The starting design is a nanobody, and its target is a TtsA-like bacterial protein containing a glycoside hydrolase family 108 domain.

Target sequence: MGTFPECLKIILAEEGGLSNHRQDPGGLTRYGISQRSYPNVDIANLTLQQASAIYQRDYWQPIRGDMLPAGLDLLVFDCAVNQGSTTAAILLQTALGVKMDGSIGPITLARASQSMPDLLITFAAERALQYEFNRNEESFGRGWYRRLFRIQNLAVQAYHRSSDG

Starting nanobody: QVQLQESGGGLVQAGGSLRLSCAASGRTSSINLIAWFRQTPGKEREFVAAINWNTRGTLYADSVKGRLTISRGNAKNTVSLQMNVLKPDDTAVYYCAAYANYRTTSEEYWGQGTQVTVSS

The two are predicted to dock like this:
Amino acid sequence: MGTFPECLKIILAEEGGLSNHRQDPGGLTRYGISQRSYPNVDIANLTLQQASAIYQRDYWQPIRGDMLPAGLDLLVFDCAVNQGSTTAAILLQTALGVKMDGSIGPITLARASQSMPDLLITFAAERALQYEFNRNEESFGRGWYRRLFRIQNLAVQAYHRSSDG
Amino acid sequence: QVQLQESGGGLVQAGGSLRLSCAASGRTSSINLIAWFRQTPGKEREFVAAINWNTRGTLYADSVKGRLTISRGNAKNTVSLQMNVLKPDDTAVYYCAAYANYRTTSEEYWGQGTQVTVSS
Repeated sequence: MGTFPECLKIILAEEGGLSNHRQDPGGLTRYGISQRSYPNVDIANLTLQQASAIYQRDYWQPIRGDMLPAGLDLLVFDCAVNQGSTTAAILLQTALGVKMDGSIGPITLARASQSMPDLLITFAAERALQYEFNRNEESFGRGWYRRLFRIQNLAVQAYHRSSDG
Repeated sequence: QVQLQESGGGLVQAGGSLRLSCAASGRTSSINLIAWFRQTPGKEREFVAAINWNTRGTLYADSVKGRLTISRGNAKNTVSLQMNVLKPDDTAVYYCAAYANYRTTSEEYWGQGTQVTVSS
């Protein structure tokens, strides 16, 4: 199994399960994909394969998930799904101290590869800071932080499985 | 604890093709990313292409898109750079770099380089 399918499985579990149907302010939602966000997609009949293609095209490919170190790919992907792919790229670049142009290129990738494993901690900290600066006081973020820490644990485990240490 | 050896350089006429290879040895299970860089005298090293060791995802510099292809090689622990439609501007020493991830650190390793010369 490649890295994207494994990361997607984790993200879908956080979005309410693999077969979930629901109505919300964004309209009909299936696999975490909403009709409001995708007006030209038949959400009611959306298959897992179709949802996977959307996640790959719109969230995984923009962060160059296939080029990121193991563990970091999961964290940045979760950030892209939860906070937006451009935001995820900029937060990664902020954590690395490189140009924050929102485009994950060779400089960002090389710096990320040279910054493991500590980057896993630093990136998560940048996500949390951005969340705290943007959240509404009437919304308490316990669920958001629980997701962050669950994903962090899985990312560290993925890094350790991939490293020869 | 990763050693890299480039091969496949040489002299080729413009429009021709050349295949570079990067052979990794040592603690190769720790490799995350392999990249090719090139350097002409008096200039800084230029990124050419990269491949993720495990996923095989690729990235190319804009200057080489469509002409060069990076891939895992046929031999164990190798990466290939297939270079087609070569131009005199591709003349350079080509370096292979490996980025390895260990439990608490990461390391960067370089090969010695291989000369590619493209004649008019």

Every complex here is a model, so structures and binding outcomes alike are computed, not measured. Numbering runs sequentially along each chain rather than by an antibody scheme.

The nanobody sits against several helices and nearby loops. Its CDR2 meets target Arg64, Asp66 and Met67, while CDR1 reaches Pro69 and Ser113. CDR3 spans target Ala110 to Met116 and extends to Tyr159 and His160, and framework Phe47 rests against target Pro106. This design is the first running best. Swapped residues always belong to the binder, and those they touch to the target.

## Candidate 1

In CDR3, Asn101 hydrogen-bonds to the Ser113 backbone and touches Met116 and Tyr159. Tyr102 bonds through its backbone to Tyr159, and Thr104 grazes Pro117. What follows from Asn101→Leu, Tyr102→Leu and Thr104→Asp?

The trio is predicted to destabilize the complex greatly. Leu102 keeps the backbone bond and Asp104 stays marginal. Leu101 adds contact with Pro69, but its hydrocarbon side chain cannot bond to Ser113, a plausible part of the cost.

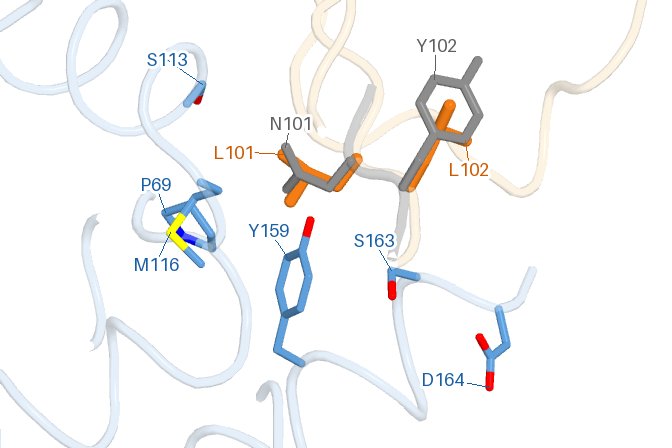
Asn101→Leu and Tyr102→Leu near Pro69, Ser113 and Tyr159, with old side chains gray, new ones orange and target residues blue. Here and below, any dashes link polar atoms that lie close in one sampled model; a bond that most other predictions lack is treated as absent in the text.

## Candidate 2

Tyr99 lies against Ala110, Ser113 and Gln114, and Arg103 against His160 and Gly165. How do the CDR3 swaps Tyr99→Phe and Arg103→Leu fare?

Together they are predicted to be very harmful. The pose shifts: Phe99 loses Ser113, Leu103 only brushes Met116 and Pro117, and binder Asn101 loses its hydrogen bond. The tyrosine hydroxyl may help seat the loop, though neither swap is tested alone.

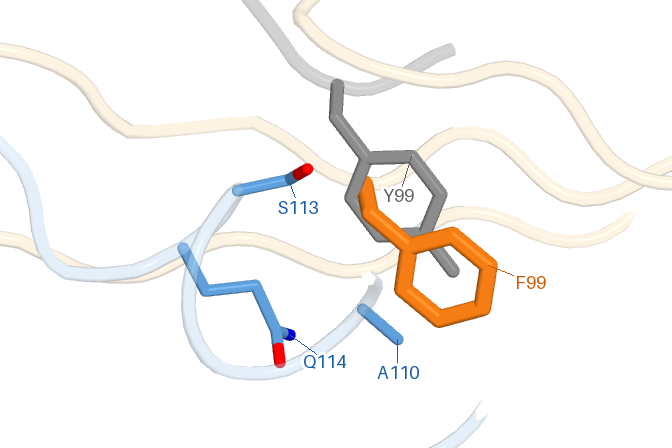
Tyr99→Phe beside target Ala110, Ser113 and Gln114.

## Candidate 3

Asn101 bonds to the Ser113 backbone beside Met116 and Tyr159, while Thr104 skims Pro117. What if the swaps are Asn101→Tyr and Thr104→Arg?

A large destabilization is predicted. The model finds no reliable placement, so new contacts are unknown. Tyrosine may be too long for the space at 101.

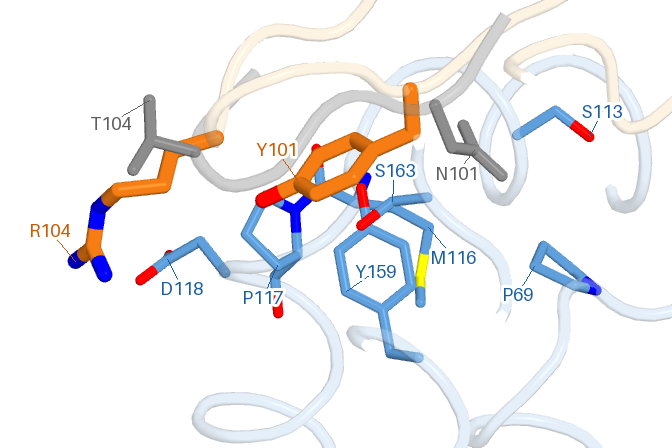
Asn101→Tyr and Thr104→Arg, overlaid on the earlier pose near target Ser113, Pro117 and Tyr159.

## Candidate 4

CDR1's Arg27 grazes Asp164 and Gly165, CDR2's Leu59 rests against Arg64, Gly105 and Pro106, and CDR3's Glu108 bonds to Gln114. What do Arg27→Asp, Leu59→Arg and Glu108→Tyr do?

They are predicted to do great harm, leaving the pose uncertain. Charge could contribute, since Arg59 would approach target Arg64, and Asp27 target Asp164.

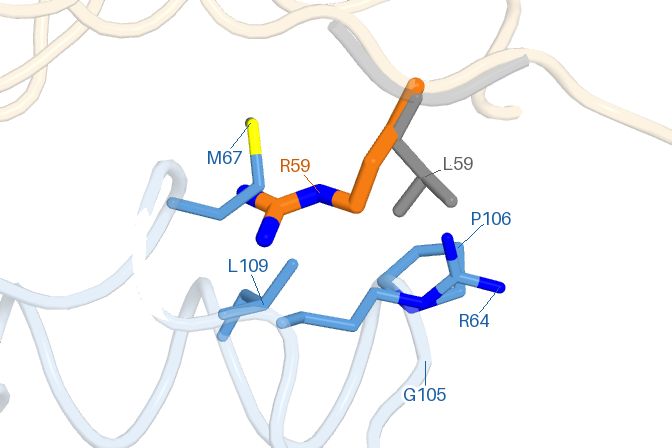
Leu59→Arg, overlaid on the earlier pose near target Arg64, Gly105 and Pro106.

## Candidate 5

Arg27 brushes Asp164 and Gly165, CDR2's Gly57 skims Asp66 and Met67, and Arg103 meets His160 and Gly165. How does the complex respond to Arg27→Leu, Gly57→Asp and Arg103→Met?

The set is predicted to destabilize it severely, and no dependable pose emerges. One possibility is that Asp57 adds bulk and like charge beside target Asp66.

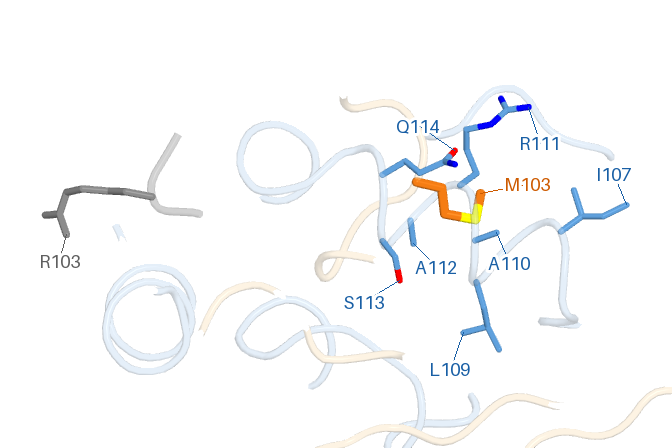
Arg103→Met, overlaid on the earlier pose, with target Ala110, Ser113 and Gln114 drawn.

## Candidate 6

Arg27 lightly touches Asp164 and Gly165, while Tyr99 covers Ala110, Ser113 and Gln114. What about Arg27→Glu with Tyr99→Asp?

This pair is predicted to be highly harmful, and the binder cannot be placed with confidence. Replacing a broad ring with a short, charged side chain probably sacrifices packing against the target helix.

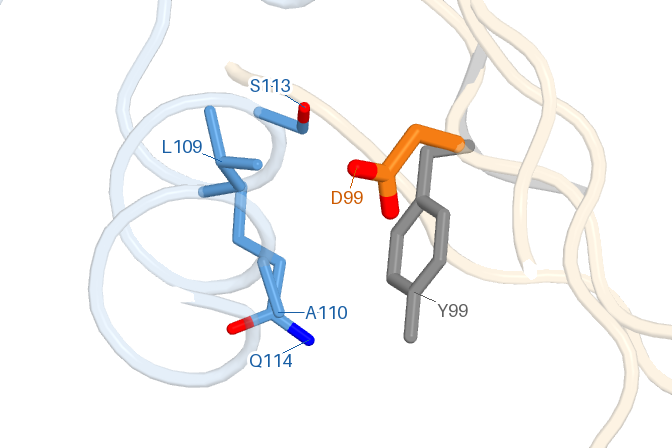
Tyr99→Asp, overlaid on the earlier pose near target Ala110, Ser113 and Gln114.

## Candidate 7

CDR2's Thr55 bonds to the Asp66 backbone, Arg27 grazes Asp164 and Gly165, and Arg103 touches His160 and Gly165. Where do Arg27→Gly, Thr55→Ile and Arg103→Tyr lead?

They are predicted to destabilize the complex sharply, with no trustworthy pose. Isoleucine shares threonine's branching but lacks its hydroxyl, so the bond to Asp66 may be lost.

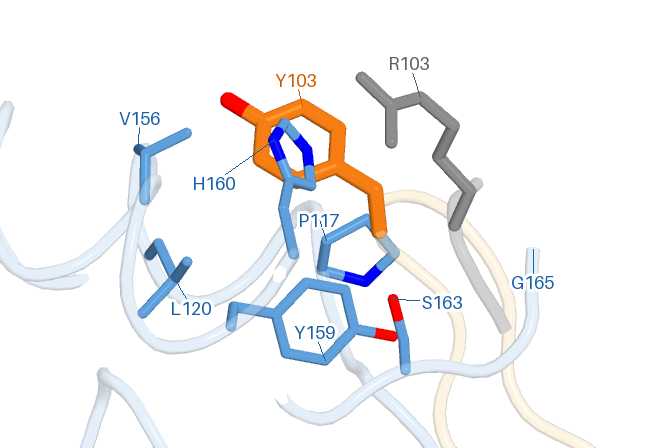
Arg103→Tyr, overlaid on the earlier pose near target Tyr159, His160 and Gly165.

## Candidate 8

In CDR1, Ser29 skims Ser162, and Asn32 touches Pro69 and bonds to Ser113. Leu59 lies against Arg64, Gly105 and Pro106. What comes of Ser29→Tyr, Asn32→Gly and Leu59→Gly?

The prediction is for major harm, and the placement is unresolved. The glycines remove side chains that contact the target and may also loosen their loops.

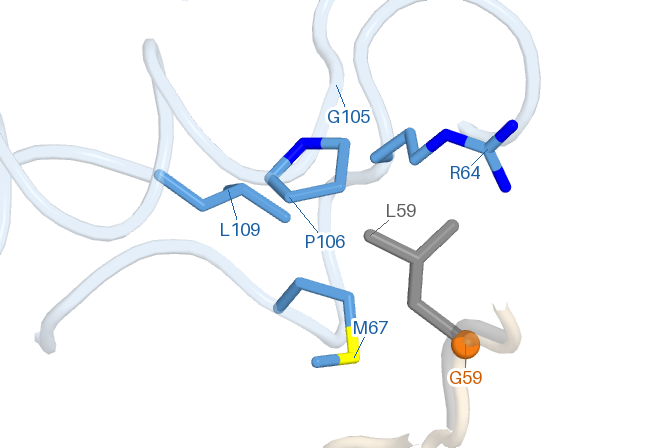
Leu59→Gly, overlaid on the earlier pose near target Arg64, Gly105 and Pro106.

## Candidate 9

Asn32 bonds to Ser113 beside Pro69, and Arg103 meets His160 and Gly165. CDR3's Ser106 bonds to the backbones of Ser113, Gln114 and Met116. How do Asn32→Met, Arg103→Asn and Ser106→Lys fare?

They are predicted to destabilize the complex greatly. In a shifted pose, Met32 touches Pro69, Ser113 and Met116, Lys106 lies along Gln114 and Ser115, and Asn103 has no lasting contact. The hydrogen bonds from binder positions 32, 101 and 106 vanish, and the new packing apparently cannot replace them.

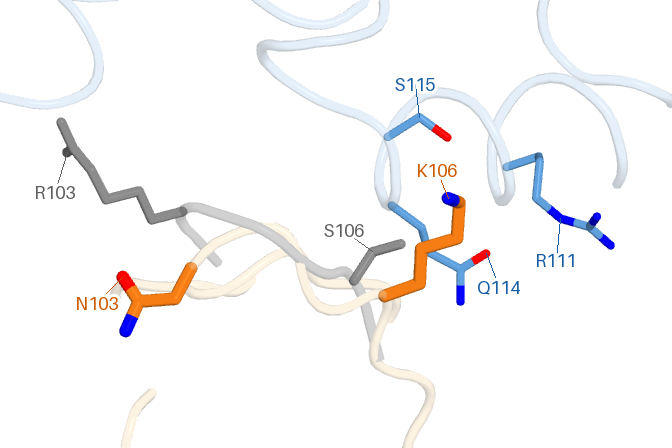
Ser106→Lys and Arg103→Asn near target Gln114 and Ser115, with the old binder overlaid on the new pose.

## Candidate 10

Asn32 and Asn101 both bond to Ser113, the former beside Pro69 and the latter beside Met116 and Tyr159. What is the effect of Asn32→Leu and Asn101→Trp?

The pair is predicted to be very harmful, and no convincing pose is found. Leucine's side chain cannot hydrogen-bond, and tryptophan may crowd the site.

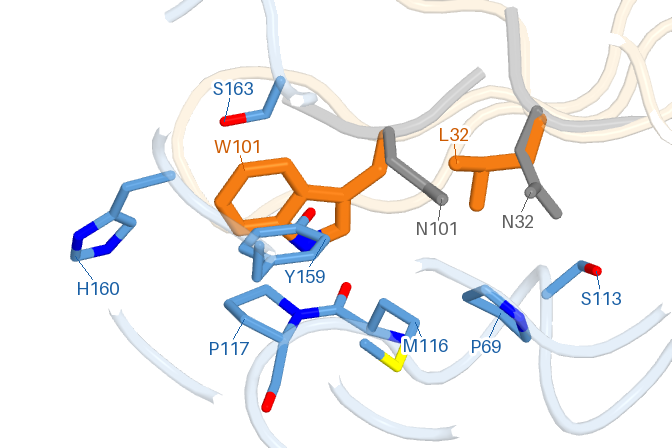
Asn101→Trp and Asn32→Leu, overlaid on the earlier pose near target Pro69, Ser113 and Tyr159.

## Candidate 11

The same asparagines bond to Ser113, and Thr104 grazes Pro117. What is the effect of Asn32→His, Asn101→His and Thr104→Tyr?

The trio is predicted to stabilize the complex greatly, and it becomes the running best. His32 keeps the Ser113 bond and Pro69 contact, adding a bond to the Met67 backbone and packing against Leu68. His101 bonds to both the backbone and side chain of Ser113 while touching Pro69, Met116 and Tyr159. Tyr104 remains peripheral.

Histidine's compact ring can pack and hydrogen-bond at once, which likely suits a serine surrounded by nonpolar side chains. No swap can be credited alone, and all three carry forward.

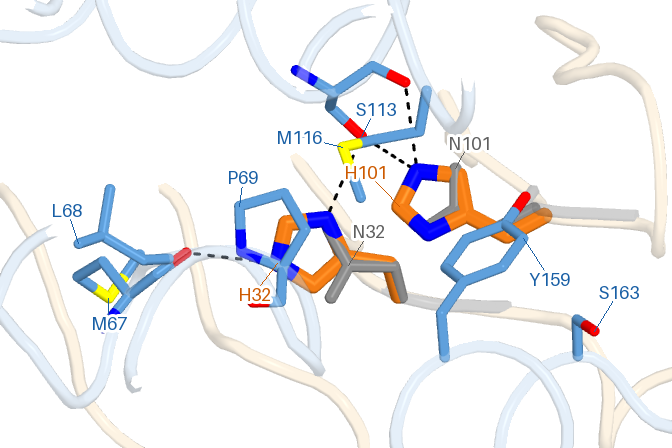
Asn101→His and Asn32→His among target Met67, Pro69, Ser113 and Tyr159.

## Candidate 12

CDR2's Asn54 brushes Met1, Tyr102 makes its backbone bond to Tyr159, and Arg103 touches His160 and Gly165. What do Asn54→Asp, Tyr102→Thr and Arg103→Lys bring?

Against the new running best, they are predicted to be harmful. Thr102 keeps the backbone bond, but Asp54 has no steady contact and Lys103 retains only His160. Reduced packing may explain the setback.

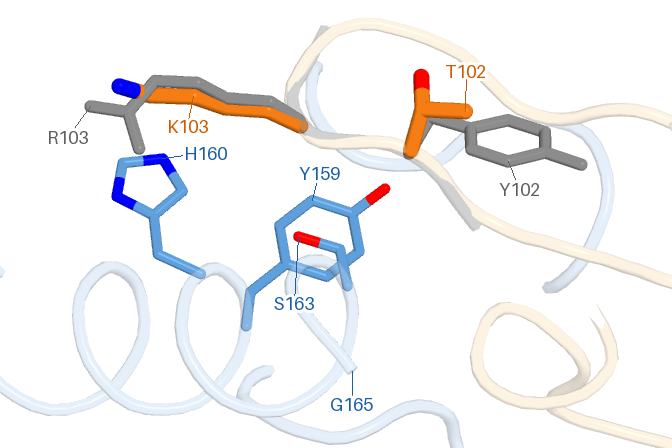
Arg103→Lys and Tyr102→Thr near target Tyr159, His160 and Gly165.

## Candidate 13

Arg27 now skims Ser163 and Asp164. His32 bonds to Met67 and Ser113, and His101 to Ser113. How do Arg27→His, His32→Tyr and His101→Asn compare?

They are predicted to destabilize the complex severely, leaving no credible pose. Asparagine at 101 allowed a pose in the starting design, so suspicion falls partly on the larger ring at 32 or the swap at 27.

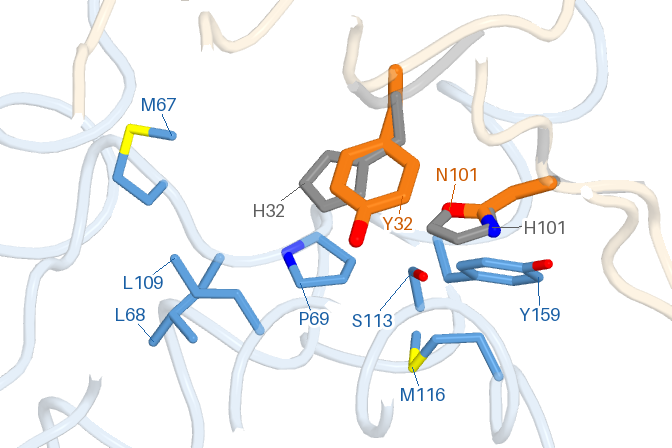
His32→Tyr and His101→Asn, overlaid on the earlier pose near target Met67, Pro69 and Ser113.

## Candidate 14

His32 and His101 both bond to Ser113 and touch Pro69, and His32 also bonds to Met67. What happens with His32→Phe and His101→Leu?

Great harm is predicted. Phe32 still touches Met67, Leu68, Pro69 and Ser113, and Leu101 touches Met116 and Tyr159, but the hydrogen bonds are gone. Packing alone seems insufficient for this pair.

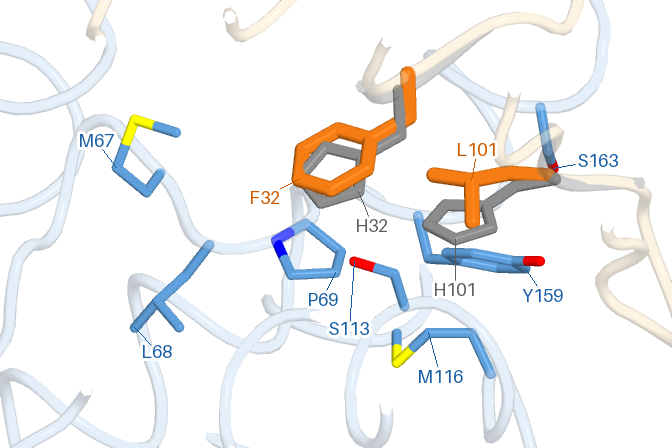
His101→Leu and His32→Phe among target Met67, Pro69, Ser113 and Met116.

## Candidate 15

His32 links Met67 and Ser113 beside Leu68 and Pro69, while Asn54 grazes Met1. What should be expected of His32→Met and Asn54→Tyr?

The pair is predicted to destabilize the complex strongly, and the pose is doubtful. Flexible methionine probably cannot reproduce the hydrogen bonds of the histidine ring.

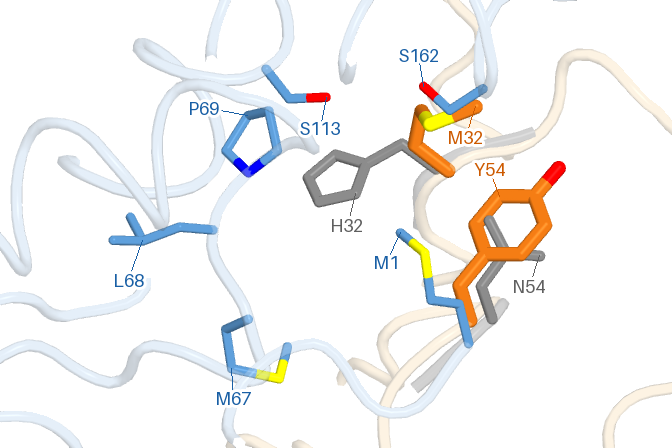
His32→Met and Asn54→Tyr, overlaid on the earlier pose near target Met1, Met67 and Ser113.

## Candidate 16

Ser29 now bonds to Asp164, Leu59 meets Arg64, Gly105 and Pro106, and His101 bonds to Ser113 amid Pro69, Met116 and Tyr159. How about Ser29→Arg, Leu59→Ala and His101→Thr?

These are predicted to be highly harmful, with no reliable placement. Alanine and threonine may be too short to reach their predecessors' partners.

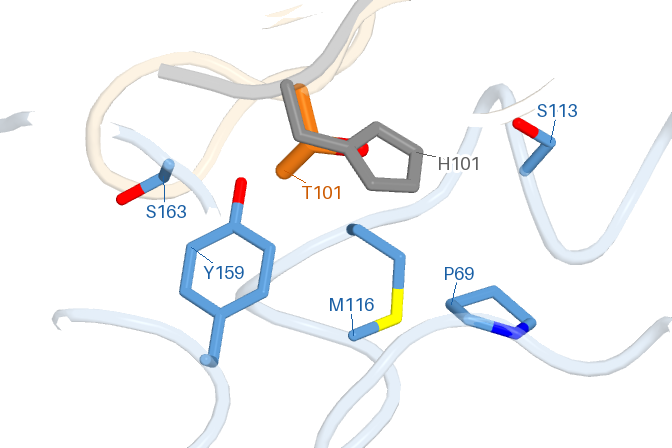
His101→Thr, overlaid on the earlier pose near target Pro69, Ser113 and Met116.

## Candidate 17

CDR2's Thr58 skims Met67, Tyr102 bonds through its backbone to Tyr159, and Tyr104 brushes Pro117. What follows from Thr58→Asp, Tyr102→Gln and Tyr104→Phe?

The set is predicted to destabilize the complex greatly. Yet Gln102 keeps the backbone bond, Phe104 still brushes Pro117, and Asp58 grazes Arg64 and Met67. The contacts do not explain the loss.

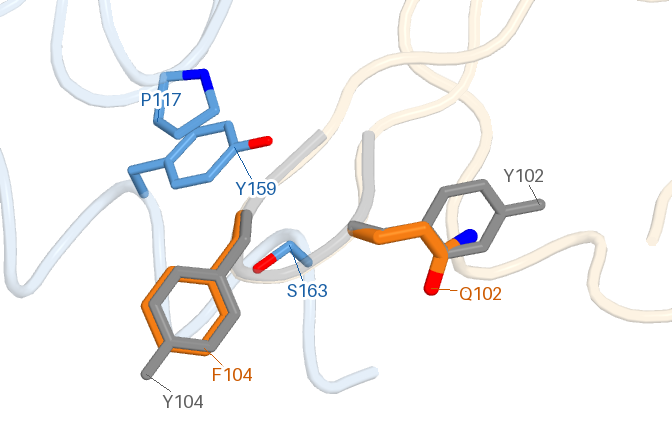
Tyr102→Gln and Tyr104→Phe near target Pro117, Tyr159 and Ser163.

## Candidate 18

Arg103 rests against His160 and Gly165, and Glu108 bonds to Gln114. How do Arg103→Leu and Glu108→Leu fare?

The pair is predicted to be helpful and becomes the running best. Leu103 keeps both contacts, while Leu108 gives up the bond and only grazes Gln114, so the contacts leave the gain unexplained. Position 103 may need packing more than charge. The same leucine lost those contacts in candidate 2, alongside Phe99 and without the histidines, which suggests that context matters.

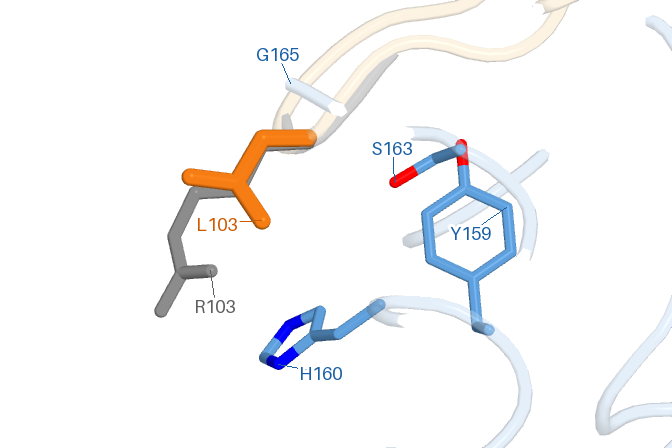
Arg103→Leu beside target Tyr159, His160 and Gly165.

## What the predictions favor

Candidate 18 is the overall best, carrying Asn32→His, Asn101→His, Arg103→Leu, Thr104→Tyr and Glu108→Leu. It has a confidently modeled interface and is predicted to form a far more stable complex than the starting design.

Final nanobody: QVQLQESGGGLVQAGGSLRLSCAASGRTSSIHLIAWFRQTPGKEREFVAAINWNTRGTLYADSVKGRLTISRGNAKNTVSLQMNVLKPDDTAVYYCAAYAHYLYTSELYWGQGTQVTVSS

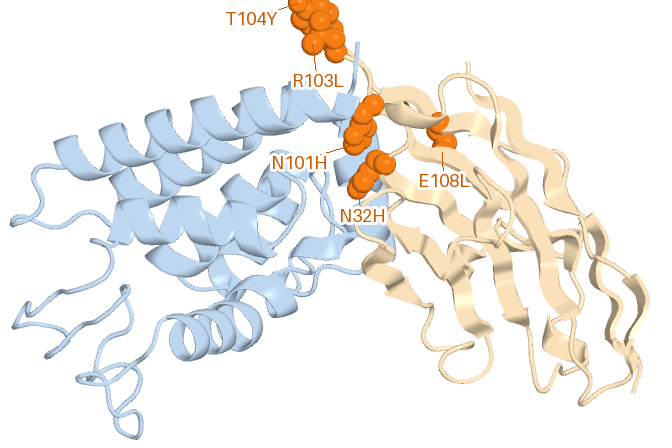
The final complex, with the target pale blue, the binder pale orange and side chains that differ from the start as orange spheres.

Because the swaps came in groups, each preference is an inference. The predictions center on target Ser113 and favor histidines at binder positions 32 and 101, where compact rings hydrogen-bond while packing near Pro69. Small, polar Ser106 bonds to the nearby target backbone, and Tyr99 covers the helix at Ala110 to Gln114.

Around that center, they favor keeping the binder's Asn52 and Thr55 for the Asp66 backbone, nonpolar Phe47 and Leu59 against Pro106, and Arg27 and Ser29 for Asp164. Leucine suits position 103 against target His160 and Gly165, and Glu108's bond appears dispensable. Binder Tyr102 is safest retained, since every candidate replacing it fares worse despite keeping the backbone bond.

The predictions argue against nonpolar or oversized side chains at 32 and 101, shrinking Leu59 or Tyr99, a long side chain at 106, and like charges beside target Arg64, Asp66 or Asp164.